The target is a DUF1810 domain-containing protein from Flavobacterium.

Target sequence: MHSNIALEKYLQAQENTYLQALSEIKAGKKQSHWIWFIFPTIASRFAPTEYNIKYALQSKQEAIDYLNHPILGQRLIEVTTELFKSPTTNIQDIFPKPDIKKIKACMTLFYKIAPEIDMFQKVIIKYFLAEFDQTTMQLVDNL

Starting nanobody, numbered sequentially: DVQLVESGGGLVQPGGSLRLSCAASESLASIDVMAWYRQGPGEQRELVAVITDEGRTGYADSVKGRFTISRDNAKNMVYLLMSNLRPEDTAVYYCNRLDDGPWGQGTQVTVSS

Here is the predicted structure of the unmutated complex.
Amino acid sequence: MHSNIALEKYLQAQENTYLQALSEIKAGKKQSHWIWFIFPTIASRFAPTEYNIKYALQSKQEAIDYLNHPILGQRLIEVTTELFKSPTTNIQDIFPKPDIKKIKACMTLFYKIAPEIDMFQKVIIKYFLAEFDQTTMQLVDNL
Amino acid sequence: DVQLVESGGGLVQPGGSLRLSCAASESLASIDVMAWYRQGPGEQRELVAVITDEGRTGYADSVKGRFTISRDNAKNMVYLLMSNLRPEDTAVYYCNRLDDGPWGQGTQVTVSS
Repeated sequence: MHSNIALEKYLQAQENTYLQALSEIKAGKKQSHWIWFIFPTIASRFAPTEYNIKYALQSKQEAIDYLNHPILGQRLIEVTTELFKSPTTNIQDIFPKPDIKKIKACMTLFYKIAPEIDMFQKVIIKYFLAEFDQTTMQLVDNL
Repeated sequence: DVQLVESGGGLVQPGGSLRLSCAASESLASIDVMAWYRQGPGEQRELVAVITDEGRTGYADSVKGRFTISRDNAKNMVYLLMSNLRPEDTAVYYCNRLDDGPWGQGTQVTVSS
């Protein structure tokens, strides 16, 4: 298996932060700055700031590779599952508003890529009342 | 585990209406999110409607404006009022809690001219 160099940045960013992000989600409130590389989004979905550019998935295939990655994919499913398990149904209790948009976009992206993995849709259903991020849908279809 | 029993299905003509019921074996007040799903022949089970414990609702695009989900926590019931039914609404309908639980047997809805 050939290592995907484009994904190494996520492993590096997560090395010292993944367990913190997971712990904050389990506790029901984001306290620190990790949204870009824990819940990545498709390129061009958000304004071209440094971290939005650095941690954007550049294509449908790169998102597939992320999800199939033995560490990154498992972490995404794990952290999404813990987000789903939160006792609140109001996503505003967990994330500040700018991050809420990134959660919706990330879950939409990975549902579009892997609809058989039900946890992405479950987060959309629970917190967004089954409303997907239409901009992400359009971008994935065009990239 | 919560036991869920669906009822109210049947044969209707296009444009008709049905009300589905879902009886829960324990208090719905302890269940954050209830949903209706459906599964057509040879298809995957798909979400139809969702309702939170706070009463917020959401719908699949294919049923928006035609279906209404509601819950009655005092009676431990969830309902799906279906209006203006179409042949593509033909399916076995299931209610379930979103956060995991066993599936019931469902209730068959058949829409045919």

All structures and binding outcomes here are computed predictions, not measurements.

The first design puts glutamate in place of the binder's Thr52, isoleucine in place of Arg56 and histidine in place of Leu98. Its predicted interface is far worse than that of the template (the best design so far). In the template, Thr52 rests on the target's Thr89, Arg56 hydrogen-bonds to the Thr89 backbone and lies against Leu129, and Leu98 contacts Phe84, Lys122, Ile125 and Lys126. The variant has no reliable placement, and no single change can be blamed.

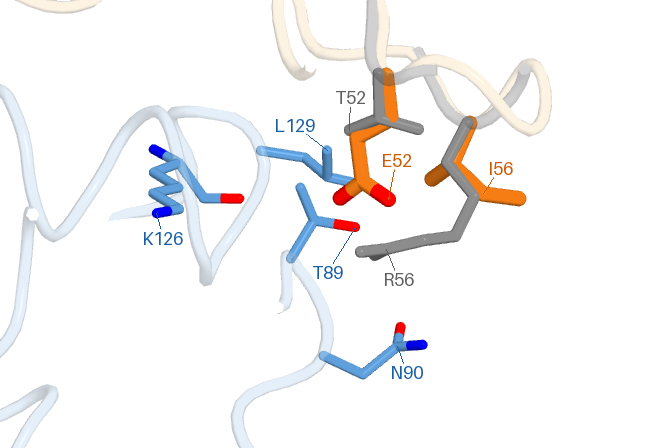
Ile56 and Glu52 overlaid on the earlier pose near target Thr89 and Leu129, with old side chains gray, new ones orange and target residues blue. Dashes in these pictures mark polar contacts in a single prediction; some don't hold up in repeat predictions, and the text doesn't count them.

Alanine in place of Asp32, methionine in place of Arg56 and tryptophan in place of Thr57 together impair predicted binding. Met56 keeps the contact with the target's Leu129 but cannot make arginine's hydrogen bond. Ala32 hardly reaches the target's Thr89, where aspartate packed, and Trp57 only grazes Leu129, as threonine did.

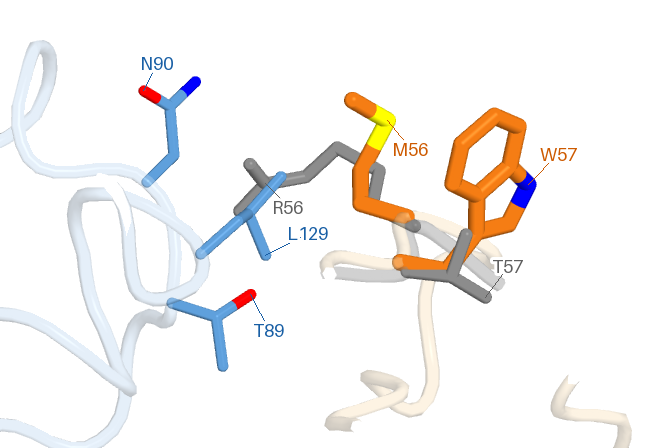
Met56 and Trp57 with target Thr89, Asn90 and Leu129.

If the binder takes on isoleucine in place of Val50, its predicted engagement is weaker. Both side chains sit against the target's Ile125 and Leu129, but the binder's Leu98 now loses contact with Lys122. The extra carbon may shift the fit on this hydrophobic patch.

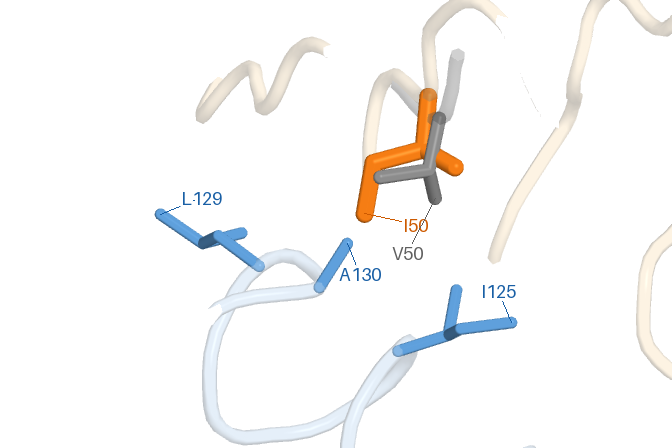
Ile50 with target Ile125, Leu129 and Ala130.

With glutamine in place of Glu54, in CDR2, the predicted interface is better, and this becomes the template. Glutamate brushes the target's Thr89 and Asn90, and glutamine only Thr89, so the contacts don't explain the gain. A neutral amide may simply be easier to accommodate there than a charge.

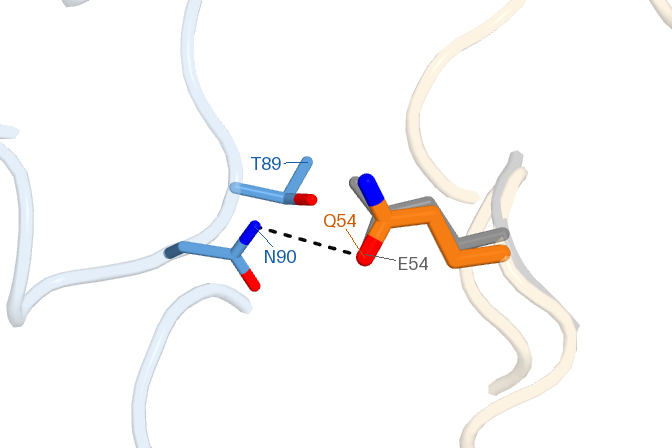
Gln54 with target Thr89 and Asn90.

Glutamate in place of Asp99, in CDR3, leaves predicted binding about where it was. Either acid leans on the target's Phe84, and the longer one adds no new partner. The template keeps Asp99.

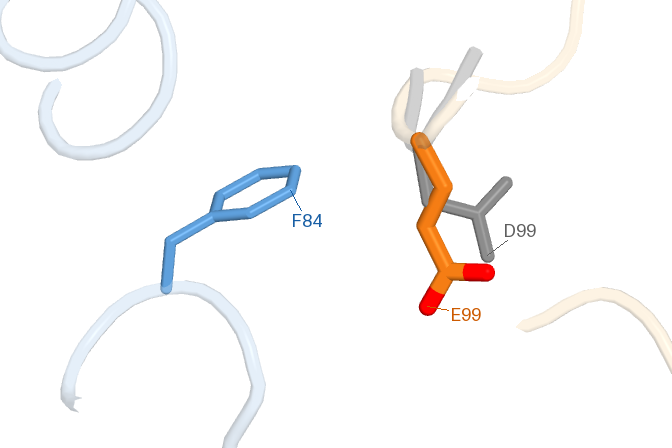
Glu99 with target Phe84.

Give the binder aspartate in place of Leu98, and its modelled engagement drops sharply, with no dependable pose. Leucine lies among the target's Phe84, Ile125, Lys122 and Lys126. The lysines might seem to invite an acid, but much of a lysine side chain is hydrocarbon, and a short carboxylate probably covers this surface poorly.

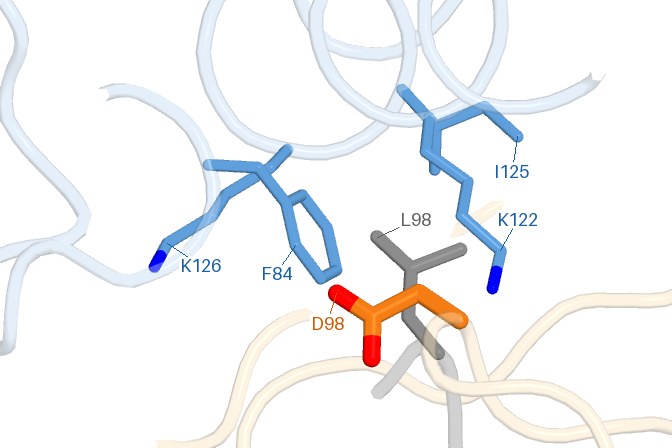
Asp98 with target Phe84, Lys122, Ile125 and Lys126.

Next come alanine in place of Asp32, arginine in place of Thr57 and tyrosine in place of Leu98. The predicted interface is far worse, and the binder finds no clear position. Asp32 had packed on the target's Thr89, while Thr57 only skimmed Leu129. Tyrosine may be too bulky for the leucine's site, though this combination can't establish that.

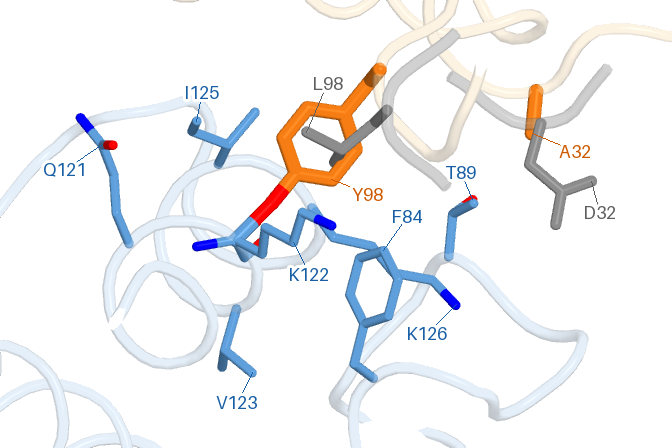
Tyr98 and Ala32 with target Phe84, Thr89, Ile125 and Lys126.

Tyrosine in place of Arg56 greatly impairs predicted binding, leaving the pose uncertain. Arginine can lay its flexible stem on the target's Leu129 while its tip donates a hydrogen bond to the Thr89 backbone. A rigid ring presumably can't do both.

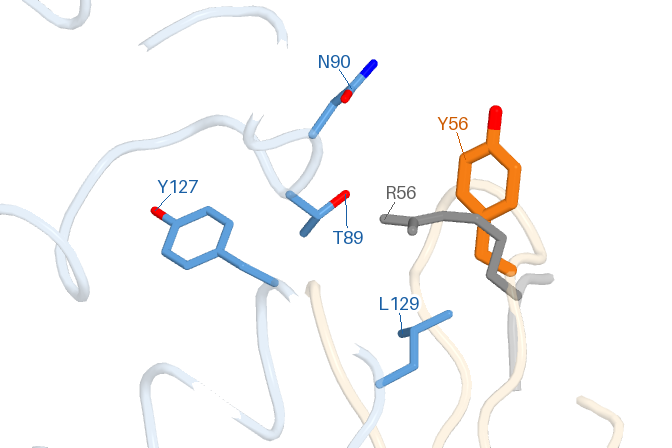
Tyr56 with target Thr89, Asn90, Tyr127 and Leu129.

If the binder carries leucine in place of Asp32, in CDR1, its engagement is predicted to improve. Aspartate packs only against the target's Thr89, whereas leucine also reaches Pro87. A proline ring and a threonine methyl plausibly suit a nonpolar neighbour better than a charged one. Leu32 joins the template.

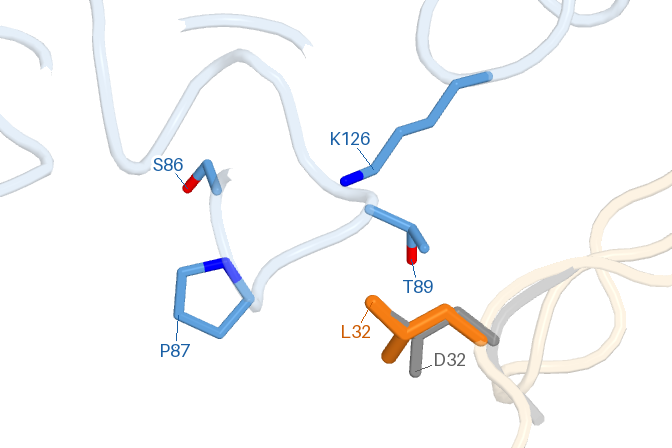
Leu32 with target Ser86, Pro87, Thr89 and Lys126.

With isoleucine in place of Arg56, this time alone, the predicted interface is far worse. In this template arginine's only steady contact is with the target's Leu129, and isoleucine keeps it. However, the binder's Asp53 loses a hydrogen bond to the target's Thr89, suggesting that arginine also helps position its own loop.

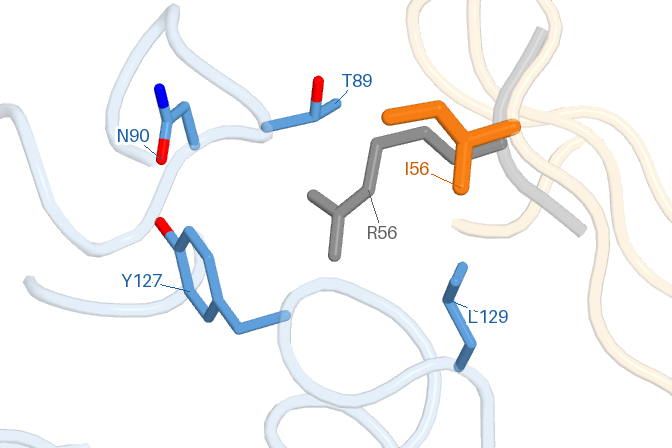
Ile56 with target Thr89, Asn90, Tyr127 and Leu129.

Valine in place of Ile31, aspartate in place of Thr52 and glycine in place of Asp100 together improve predicted binding, and all three enter the template. Positions 31 and 100 have no lasting target contact before or after, and Asp52 rests on the target's Thr89 as threonine did. The gain in contacts is at the binder's Gln54, which now hydrogen-bonds to Thr89 and Asn90. CDR2 may be seated better, but which change is responsible is unknown.

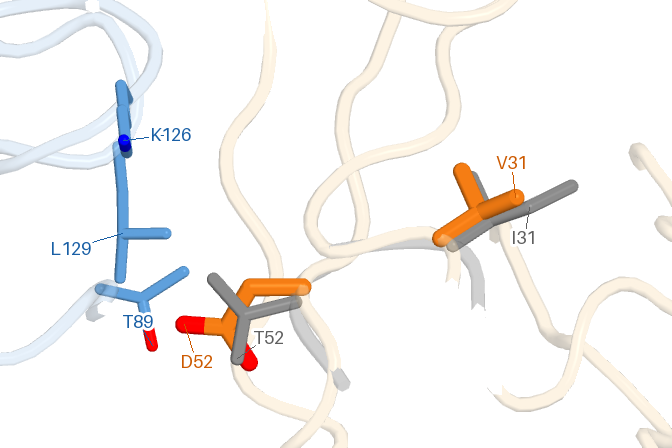
Asp52 and Val31 with target Thr89, Lys126 and Leu129.

Should the binder take glutamate in place of Leu98, its predicted engagement is much weaker. Glutamate still touches the target's Phe84 and Ile125, and its backbone hydrogen-bonds to Lys122. But the Lys126 contact goes, and the binder's Asp99 comes off Phe84. As with aspartate, a charge seems a poor substitute for leucine's nonpolar surface.

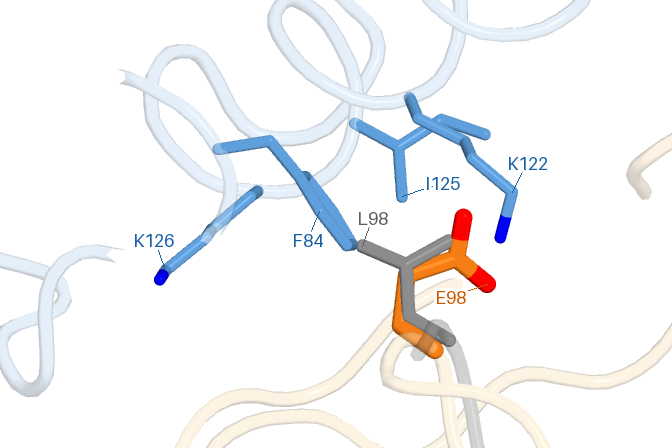
Glu98 with target Phe84, Lys122, Ile125 and Lys126.

For arginine in place of Val33, the predicted interface is far worse, with no trustworthy pose. Valine only just touches the target's Thr89 and Lys126. A long, positive side chain there could crowd the interface or repel the lysine.

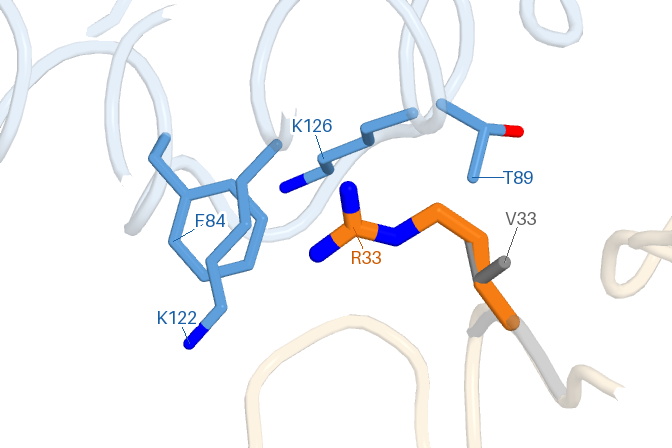
Arg33 overlaid on the earlier pose with target Phe84, Thr89, Lys122 and Lys126.

Arginine in place of Asp52, asparagine in place of Asp53 and lysine in place of Arg56 together weaken predicted binding. Arg52 keeps the packing on the target's Thr89, adds Leu129, and hydrogen-bonds to the backbones of Thr89, Lys126 and Tyr127. Yet Asn53 loses aspartate's bond to Thr89, and Lys56, though still on Leu129, lacks the bonds Arg56 makes to Thr89 and Asn90 in this template. The binder's Gln54 loses its bonds too. The new contacts apparently don't repay the lost network.

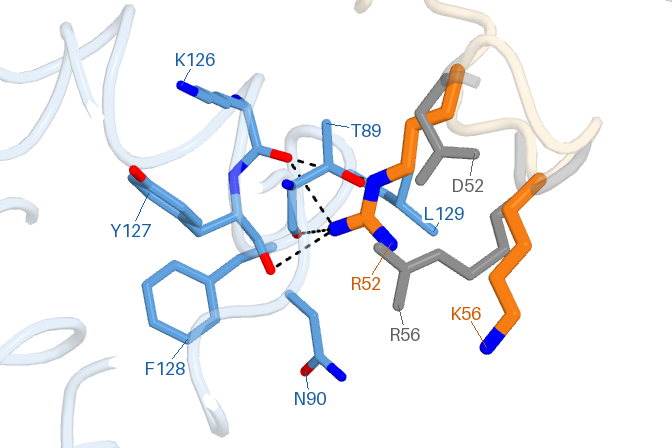
Arg52 and Lys56 with target Thr89, Asn90, Lys126, Tyr127 and Leu129.

If the binder takes serine in place of Asp53 and methionine in place of both Thr57 and Gly58, predicted engagement falls steeply and no pose is convincing. Asp53 had hydrogen-bonded to the target's Thr89, while the other two only brushed Leu129. Losing that bond or adding bulk at the glycine could each contribute.

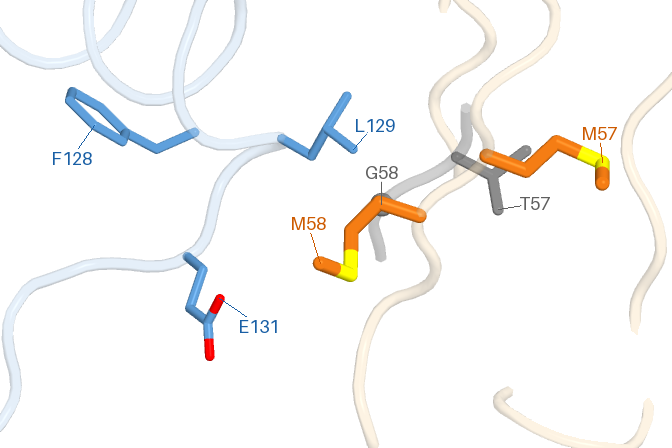
Met58 and Met57 with target Phe128, Leu129 and Glu131.

With aspartate in place of Thr57, tyrosine in place of Gly58 and alanine in place of Tyr59, the predicted interface is far worse. All three original residues lightly touch the target's Leu129. The binder now docks differently: Tyr58 lies against the target's Pro48 and Ile53, Asp57 grazes Pro48, and Ala59 makes no stable contact. The original fit may need this stretch intact, but the changes can't be separated.

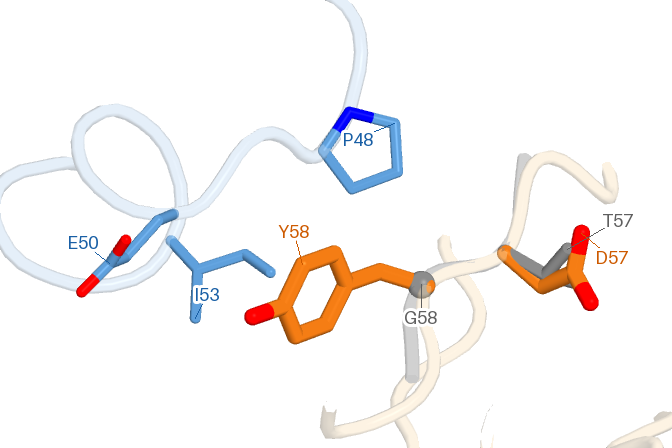
Tyr58 and Asp57 near target Pro48, Glu50 and Ile53, with the old binder overlaid on the new pose.

The best design overall carries Val31, Leu32, Asp52, Gln54 and Gly100. It is predicted to bind far better than the starting nanobody, with a confidently modelled interface.

Final sequence: DVQLVESGGGLVQPGGSLRLSCAASESLASVLVMAWYRQGPGEQRELVAVIDDQGRTGYADSVKGRFTISRDNAKNMVYLLMSNLRPEDTAVYYCNRLDGGPWGQGTQVTVSS

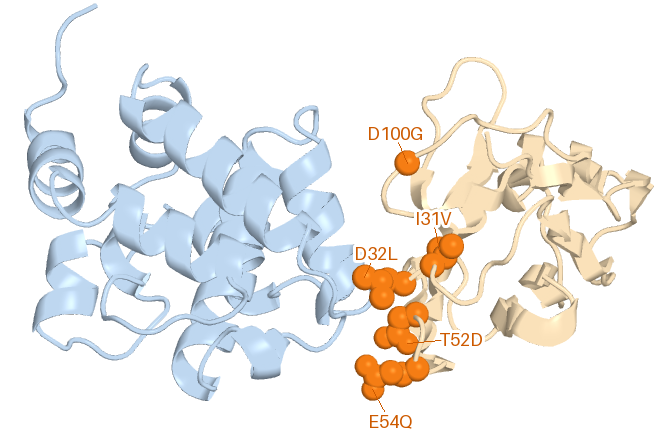
The final complex, with the target pale blue, the binder pale orange and the side chains that differ from the start as orange spheres.

The predictions favor a binder that covers two parts of this target. The helical surface of Phe84, Ile125 and Lys126, with the adjoining Leu129, suits modest aliphatic side chains: the binder's Leu47, Val50 and especially Leu98. Beside them, either aspartate or glutamate serves at binder position 99. The target loop holding Pro87, Thr89 and Asn90 suits nonpolar packing from the binder's Leu32, together with a polar CDR2 in which Asp52 packs and Asp53, Gln54 and Arg56 supply hydrogen bonds.

The same predictions argue against an acid at binder position 98, isoleucine at 50, arginine at 33, and replacing Arg56, since every design without it does worse. Bulky residues at 57 and 58 also look unpromising, though they appear only alongside other changes.